The target is an HPr domain-containing protein from Enterocloster.

Target sequence: MRTRRNAMQYLEIYFKNMEEMVDFVRRANTVEADVDLQFGHILVDAKSIQGVLAMGCGCHAKAVVHSQDPEDLERLKAKA

Starting nanobody binder, numbered sequentially along the chain: QVQLVESGGGSVQAGGSLRLSCAASGVTLSSSATGWFRQAPGKQREFVAAISSDGSETYYADSVKGRFTITRDNAKNTMYLQMDSLKPEDTAVYYCNAGSPSDSDEPDNYWGQGTQVTVSS

The predicted pose of the binder on its target:
């Protein structure tokens, strides 16, 4: 059975520099569910450091989290 | 003023080596992840290598793993790319990239002018 689209969570992100991208990929790799990053019309695997860095920094993205677990979304948010 | 100055590019035969340098002023390279990108004629700019802010992790494109090594000398505020076993497909303009953390909406993202690397067979 396919996962319904309303079973996803979303997080708007701006990647100011390469450090923010690296930190995000690290956080995405702590999440069991699939996580994608949407850069405009391009969708990349958020767990792939090479794929994410290839998009370049200084850009807006939307994380697509394939779960309804609020902890999965919380793990993706930046921590002070 | 932020300034990134690449050097060390040139022409080399396949199998040879080059060492690129990126000297930074106006930004501290250890304050963020920094790295190298390259662009061949008619192709999109592609990721080559990166080093984390604390230097504990390095990342490489699959096409260069085992051949290229990124390092950083924090005392000189300079980043390096050691390129060994060079192949003709490594021919490109190589750019260093740096930024620093900021709470501003504006990108804090700087690029050098680039240095040409040409590998002939």
């Amino acid at each position: 059975m396919r996962t319904r689209r309303n079973a996803m969570q979303y997080l708007e992100i701006y990647f100011k520099n390469m450090e923010e991208m690296v930190d995000f990929v690290r956080r995405a790799n702590t999440v069991e569910a699939d996580v994608d990053l949407q850069f405009g019309h391009i969708l990349v695997d958020a767990k792939s450091i090479q794929g994410v860095l290839a998009m370049g920094c200084g850009c807006h993205a939307k994380a697509v989290v394939h779960s309804q677990d609020p902890e999965d979304l919380e793990r993706l948010k930046a921590k002070a | 003023q932020v300034q990134l100055v690449e050097s060390g590019g040139g022409s080399v035969q396949a199998g040879g080596s080059l060492r690129l340098s990126c000297a930074a002023s106006g930004v501290t390279l250890s304050s963020s992840a920094t790295g190298w990108f390259r662009q061949a004629p008619g192709k999109q700019r592609e990721f080559v290598a990166a080093i984390s802010s604390d230097g504990s992790e390095t990342y490489y494109a699959d096409s260069v793993k085992g051949r290229f090594t990124i390092t950083r000398d924090n005392a000189k505020n300079t980043m390096y790319l050691q390129m060994d076993s060079l192949k003709p497909e490594d021919t490109a303009v190589y750019y260093c990239n740096a930024g620093s953390p900021s709470d501003s909406d504006e990108p804090d993202n700087y690029w050098g002018q680039g240095t040409q690397v040409t590998v002939s067979s």

All structures and binding outcomes here are computed predictions, not measurements.

## Trial 1

Problem: The binder receives p.Ala33Pro, p.Ser100Asn, p.Glu106Gln and p.Pro107Asn. Ala33 rests against target Met18 and forms a backbone hydrogen bond to target Glu19, while Ser100 forms one to target Asn17. The other two lack steady contacts. What happens?

Solution: Predicted affinity falls, so the starting design remains the parent. No reliable pose emerges. Proline lacks a backbone NH and might disrupt the Glu19 bond, but its effect is not isolated.

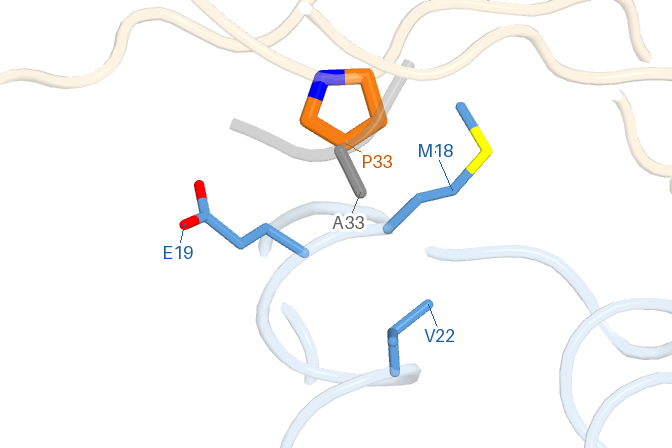
Binder p.Ala33Pro, old side chain gray and new orange, with target Met18, Glu19 and Val22 in blue. In every panel, a dashed line is a polar contact in that particular model; a bond that most other predictions lack is treated as absent in the text.

## Trial 2

Problem: Binder Ser32, in CDR1, only grazes target Glu19. What does p.Ser32Gly do?

Solution: The variant is predicted to bind worse and is dropped. Its placement is uncertain, and so faint a contact does not explain the loss.

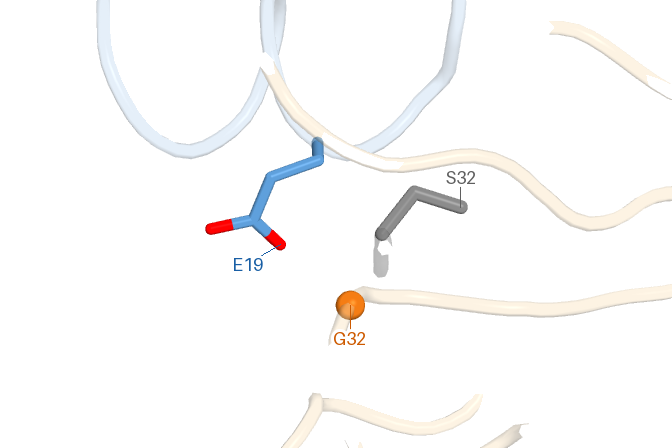
Binder p.Ser32Gly with target Glu19.

## Trial 3

Problem: Binder Asn109, in CDR3, lightly touches target Lys16, Cys57 and Gly58. How does p.Asn109Thr fare?

Solution: Predicted affinity decreases, and the parent stays. No dependable contacts can be assigned, but branched threonine may fit less well than asparagine's amide.

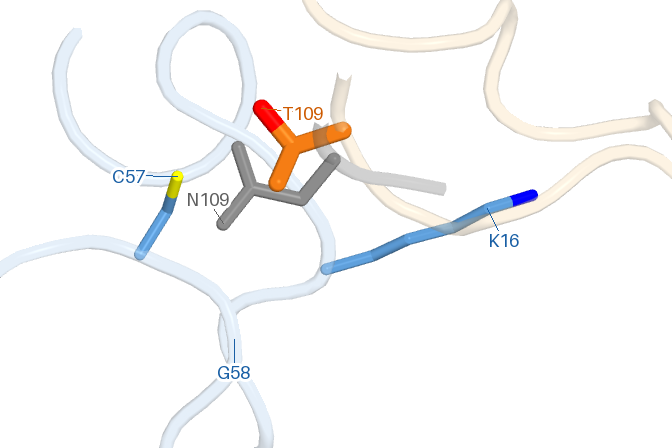
Binder p.Asn109Thr with target Lys16, Cys57 and Gly58.

## Trial 4

Problem: Binder Tyr59 lies against target Ile49, and Ser102 meets target Lys16 through packing and a backbone hydrogen bond. Binder Pro107 has no steady partner, and Asn109 only faint ones. What follows from p.Tyr59Phe, p.Ser102Asp, p.Pro107Tyr and p.Asn109Met?

Solution: The combination is predicted to bind worse and is discarded. It has no trustworthy pose. Losing the tyrosine hydroxyl or asparagine amide could contribute.

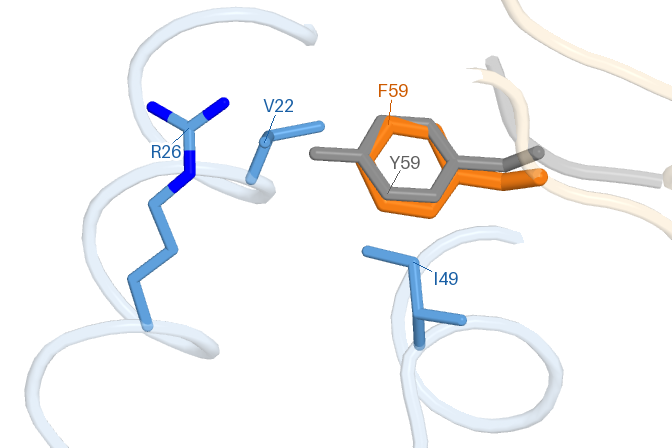
Binder p.Tyr59Phe with target Val22, Arg26 and Ile49.

## Trial 5

Problem: The binder takes p.Gly35Asp, p.Tyr59Arg and p.Ser102His. Gly35 brushes target Met18, while Tyr59 and Ser102 contact target Ile49 and Lys16, respectively. Which way does predicted affinity move?

Solution: It falls, leaving the parent in place. The geometry is unresolved, but new charges beside hydrophobic Met18 and Ile49 may be costly to bury.

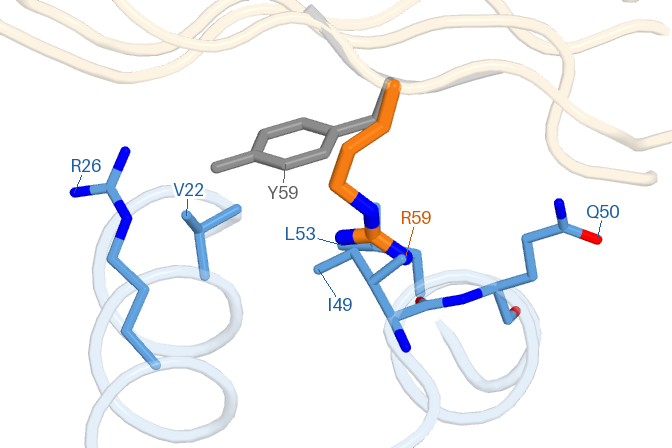
Binder p.Tyr59Arg, overlaid on the parent's pose, with target Val22, Arg26, Ile49, Gln50 and Leu53.

## Trial 6

Problem: Binder Ala33 and Gly35 both border target Met18, while binder Pro107 and Asn109 make little contact. What comes of p.Ala33Leu, p.Gly35Phe, p.Pro107Glu and p.Asn109Met?

Solution: Predicted affinity decreases, and none is kept. The variant cannot be placed reliably; two larger side chains may crowd Met18.

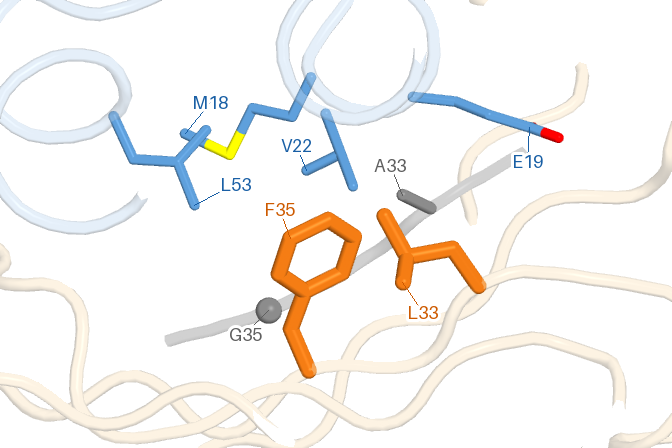
Binder p.Ala33Leu and p.Gly35Phe with target Met18, Glu19, Val22 and Leu53.

## Trial 7

Problem: The binder receives p.Ser32Gly, p.Ala33Val, p.Ser102Asp and p.Asp108Thr. Ser32 grazes target Glu19, Ala33 contacts target Met18 and Glu19, and both Ser102 and Asp108 lean on target Lys16. What is the result?

Solution: Predicted affinity rises, and this becomes the parent. Val33 keeps the backbone bond and packs against target Met18, Glu19 and Val22. Gly32 still grazes Glu19, Asp102 has no steady partner, Thr108 brushes target Asn17, and binder Ser100 loses its bond there. Valine's broader packing plausibly helps, though no mutation can be credited individually. Notably, p.Ser32Gly is carried forward despite being unfavorable alone.

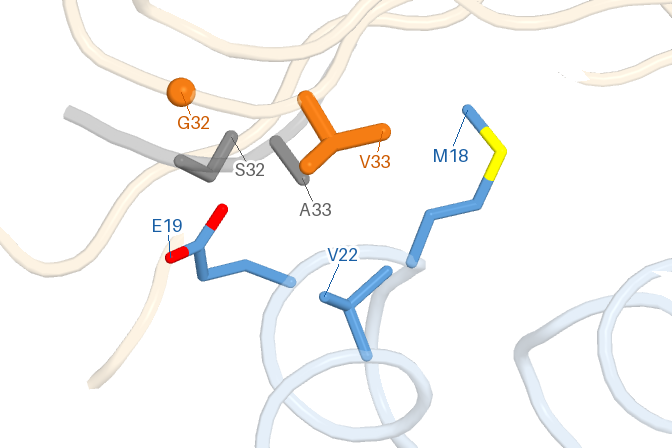
Binder p.Ala33Val and p.Ser32Gly with target Met18, Glu19 and Val22.

## Trial 8

Problem: Binder Ser30, Pro101 and Asp102 have no consistent target contacts. What do p.Ser30Gly, p.Pro101Ser and p.Asp102Ser do?

Solution: The variant is predicted to bind better and replaces the parent. Only Ser101 reaches the target, lightly touching Asn17 and Glu19. Replacing proline frees a backbone NH and may let CDR3 settle, although the other mutations could also matter.

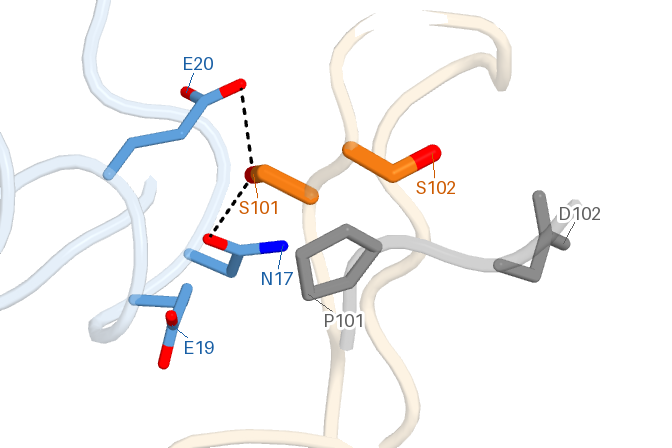
Binder p.Pro101Ser and p.Asp102Ser with target Asn17, Glu19 and Glu20.

## Trial 9

Problem: In this parent, binder Thr108 forms a backbone hydrogen bond to target Asn17. How does p.Thr108Lys fare?

Solution: Predicted affinity falls sharply, so threonine stays. No reliable pose is found. A long, positive side chain might be repelled by nearby target Lys16 or unsettle the loop.

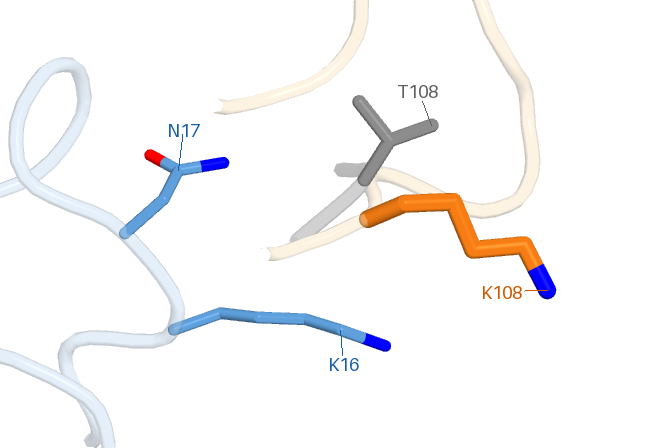
Binder p.Thr108Lys with target Lys16 and Asn17.

## Trial 10

Problem: The binder takes p.Val33Leu, p.Tyr59Leu, p.Thr108Ile and p.Asn109Gln. Val33 contacts target Met18, Glu19 and Val22, and Tyr59 covers target Val22, Ile49 and Leu53. Thr108 bonds to target Asn17, and Asn109 now bonds to target Lys16's backbone. What happens?

Solution: The variant is predicted to bind far worse and is dropped. Its contacts are uncertain. The loss suggests that side-chain shape matters at one or more of these sites.

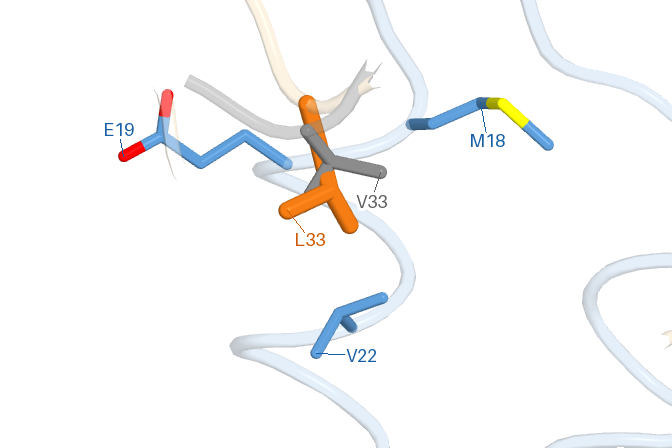
Binder p.Val33Leu with target Met18, Glu19 and Val22.

## Trial 11

Problem: Binder Ser52, in CDR2, has no steady target partner. What does p.Ser52Thr do?

Solution: Predicted affinity increases greatly, giving a new parent. Thr52 just reaches target Arg26, and binder Ser101 gains packing against target Glu20. The added methyl group may steady CDR2 or adjust how the binder sits, but these contacts hardly explain so large a gain.

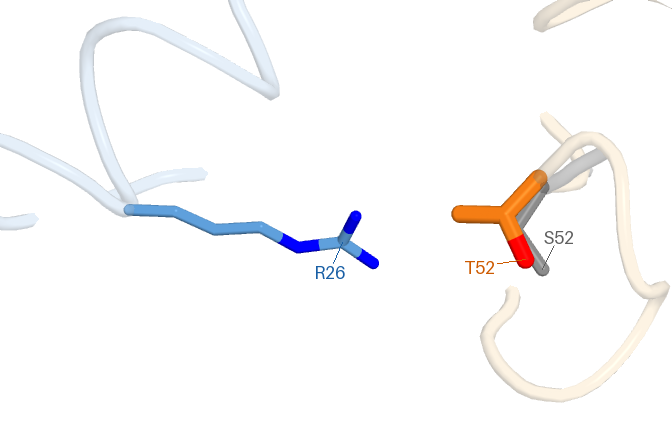
Binder p.Ser52Thr with target Arg26.

## Trial 12

Problem: Binder Glu57 forms a salt bridge with target Arg26, and Tyr59 lies against target Ile49 and Leu53. Binder Gly99 skims target Asn17 and Glu19, while Pro107 rests on target Lys16. What follows from p.Glu57Asp, p.Tyr59Phe, p.Gly99Ala and p.Pro107Tyr?

Solution: Predicted affinity decreases steeply, and the parent stands. With no dependable pose, one possibility among several is that the shorter aspartate reaches Arg26 poorly.

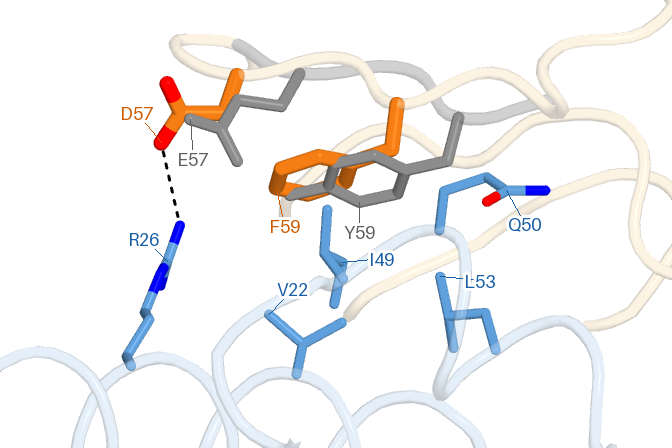
Binder p.Tyr59Phe and p.Glu57Asp with target Val22, Arg26, Ile49, Gln50 and Leu53.

## Trial 13

Problem: Binder Thr108 still bonds through its backbone to target Asn17. What happens when p.Thr108Asp restores the starting residue?

Solution: The variant is predicted to bind worse, so threonine is retained. Asp108 keeps the bond and packs against target Lys16, and binder Val33 regains a backbone bond to target Glu19. However, binder Phe47 loses contact with target Met18, and binder Ser101 loses bonds to Asn17 and Glu19. Since lysine also does poorly here, threonine may support the loop's shape better than either charged residue.

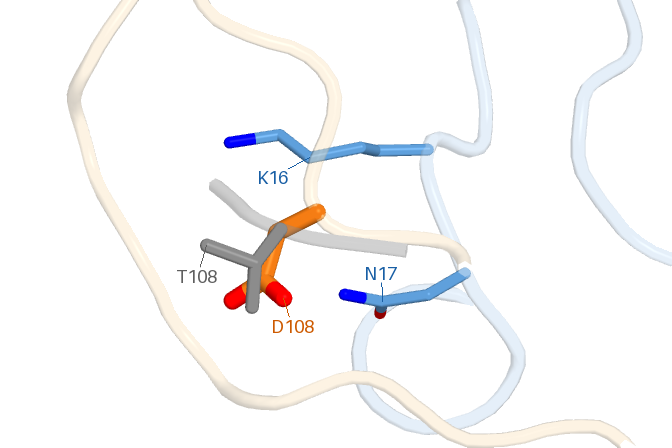
Binder p.Thr108Asp with target Lys16 and Asn17.

## Trial 14

Problem: In this parent, binder Ser100 makes a backbone hydrogen bond to target Asn17. How does p.Ser100Asn fare?

Solution: Predicted affinity is about unchanged, and the parent stays. Asn100 preserves the bond, though binder Lys65 loses one to target Gln50. A main-chain contact probably makes the side-chain swap easier to tolerate.

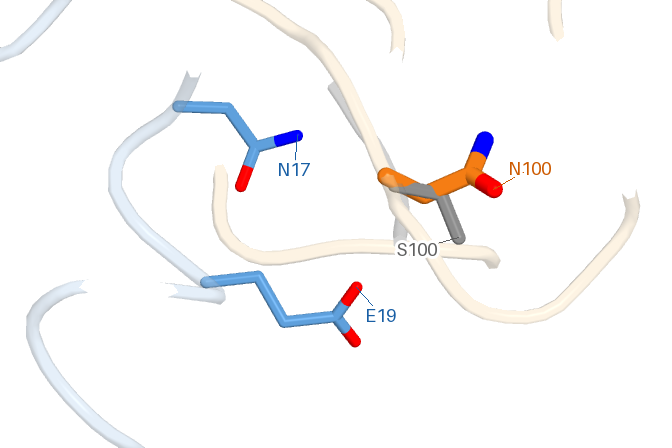
Binder p.Ser100Asn with target Asn17 and Glu19.

## Trial 15

Problem: Binder Asn109 sits against target Lys16 and hydrogen-bonds to its backbone. What does p.Asn109Gly do?

Solution: Predicted affinity falls a long way, and the mutation is rejected. Gly109 merely grazes target Cys57. Binder Phe47 and Ala50 lose their packing with target Met18, and binder Ser101 loses its bond to target Asn17. The amide appears to anchor an arrangement that extends beyond its own contact.

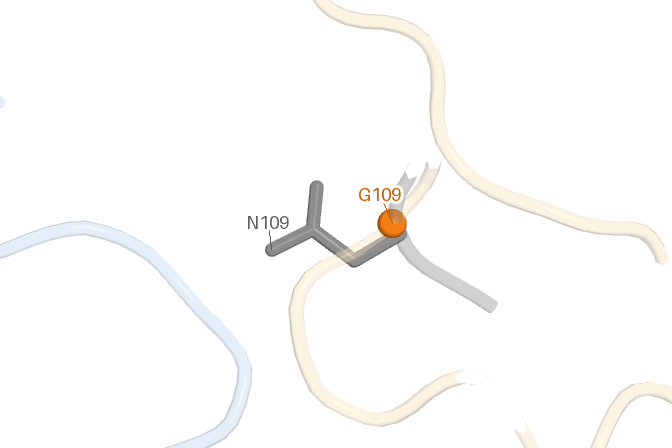
Binder p.Asn109Gly, with the parent overlaid on the variant's pose and no target residue near enough to draw.

## Trial 16

Problem: The binder receives p.Ser31Asp, p.Gly32Lys, p.Tyr59Thr and p.Asp103Asn. Ser31 and Gly32 brush target Glu19, Tyr59 covers target Ile49 and Leu53, and Asp103 grazes target Lys79. What is the result?

Solution: This set is predicted to bind far worse and is discarded. Its pose is unresolved. Threonine may leave bare the hydrophobic patch that tyrosine's ring covers, though the other mutations could contribute.

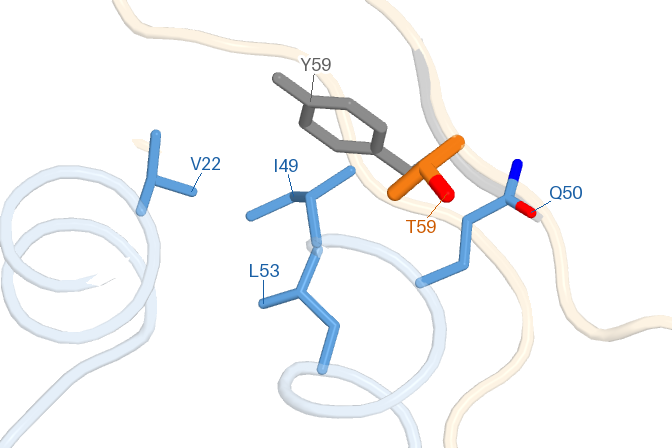
Binder p.Tyr59Thr, overlaid on the parent's pose, with target Val22, Ile49, Gln50 and Leu53.

## Trial 17

Problem: Binder Gly32 and Gly99 skim target Glu19, with Gly99 also near target Asn17. Binder Thr108 and Asn109 bond to target Asn17 and Lys16, respectively. What comes of p.Gly32Lys, p.Gly99Tyr, p.Thr108Trp and p.Asn109Trp?

Solution: Predicted affinity decreases greatly, and the parent is kept. No convincing placement emerges. Three bulky aromatics may overcrowd CDR3, and the Asn109 amide is lost too.

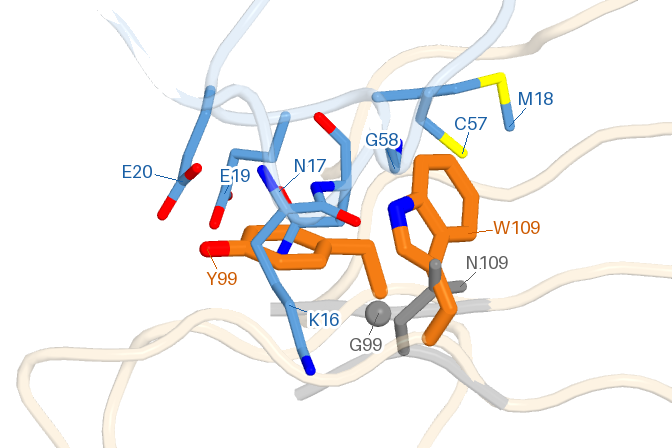
Binder p.Asn109Trp and p.Gly99Tyr, overlaid on the parent's pose, with target Lys16 through Glu20, Cys57 and Gly58.

## Trial 18

Problem: Binder Ala50, in CDR2, nestles against target Met18. How does p.Ala50Pro fare?

Solution: The variant is predicted to bind much worse and is dropped. Its contacts cannot be assigned, but proline may distort the strand facing Met18.

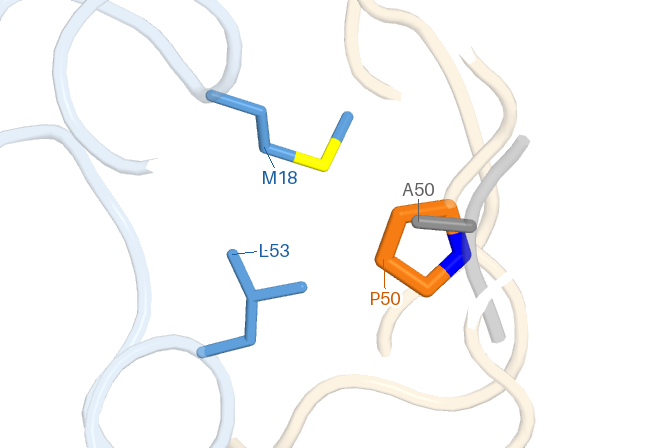
Binder p.Ala50Pro with target Met18 and Leu53.

## The resulting design

The best design comes from trial 11 and carries p.Ser30Gly, p.Ser32Gly, p.Ala33Val, p.Ser52Thr, p.Pro101Ser and p.Asp108Thr. It is predicted to bind far better than the start, with moderate confidence in the modelled interface.

Final sequence: QVQLVESGGGSVQAGGSLRLSCAASGVTLGSGVTGWFRQAPGKQREFVAAITSDGSETYYADSVKGRFTITRDNAKNTMYLQMDSLKPEDTAVYYCNAGSSSDSDEPTNYWGQGTQVTVSS

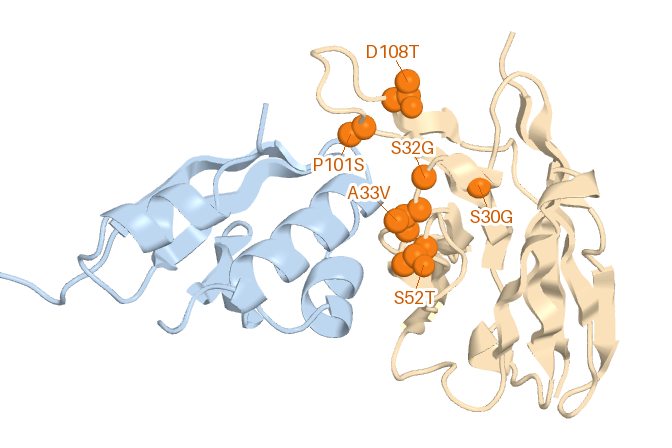
The final complex, target pale blue and binder pale orange, with side chains that differ from the start as orange spheres.

The predictions favor a close hydrophobic fit around target Met18, formed by binder Val33, Phe37, Phe47 and Ala50, with Asn97 alongside. Nearby, the preferred binder sets aromatic Tyr59 against target Ile49 and Leu53, pairs acidic Glu57 with target Arg26, and bonds Lys65 to target Gln50. Threonine is strongly favored over serine at binder position 52.

Along target Lys16 to Glu20, the predictions favor compact polar residues in the binder's CDR3. Ser100, Ser101, Thr108 and Asn109 supply hydrogen bonds, with Pro107 adding packing, and position 100 also tolerates asparagine.

Single mutations in the binder argue against lysine or aspartate at 108, glycine or threonine at 109, and proline at 50. Combined mutations suggest, less firmly, avoiding replacement of Tyr59, leucine or proline at 33, and bulk or charge at 35.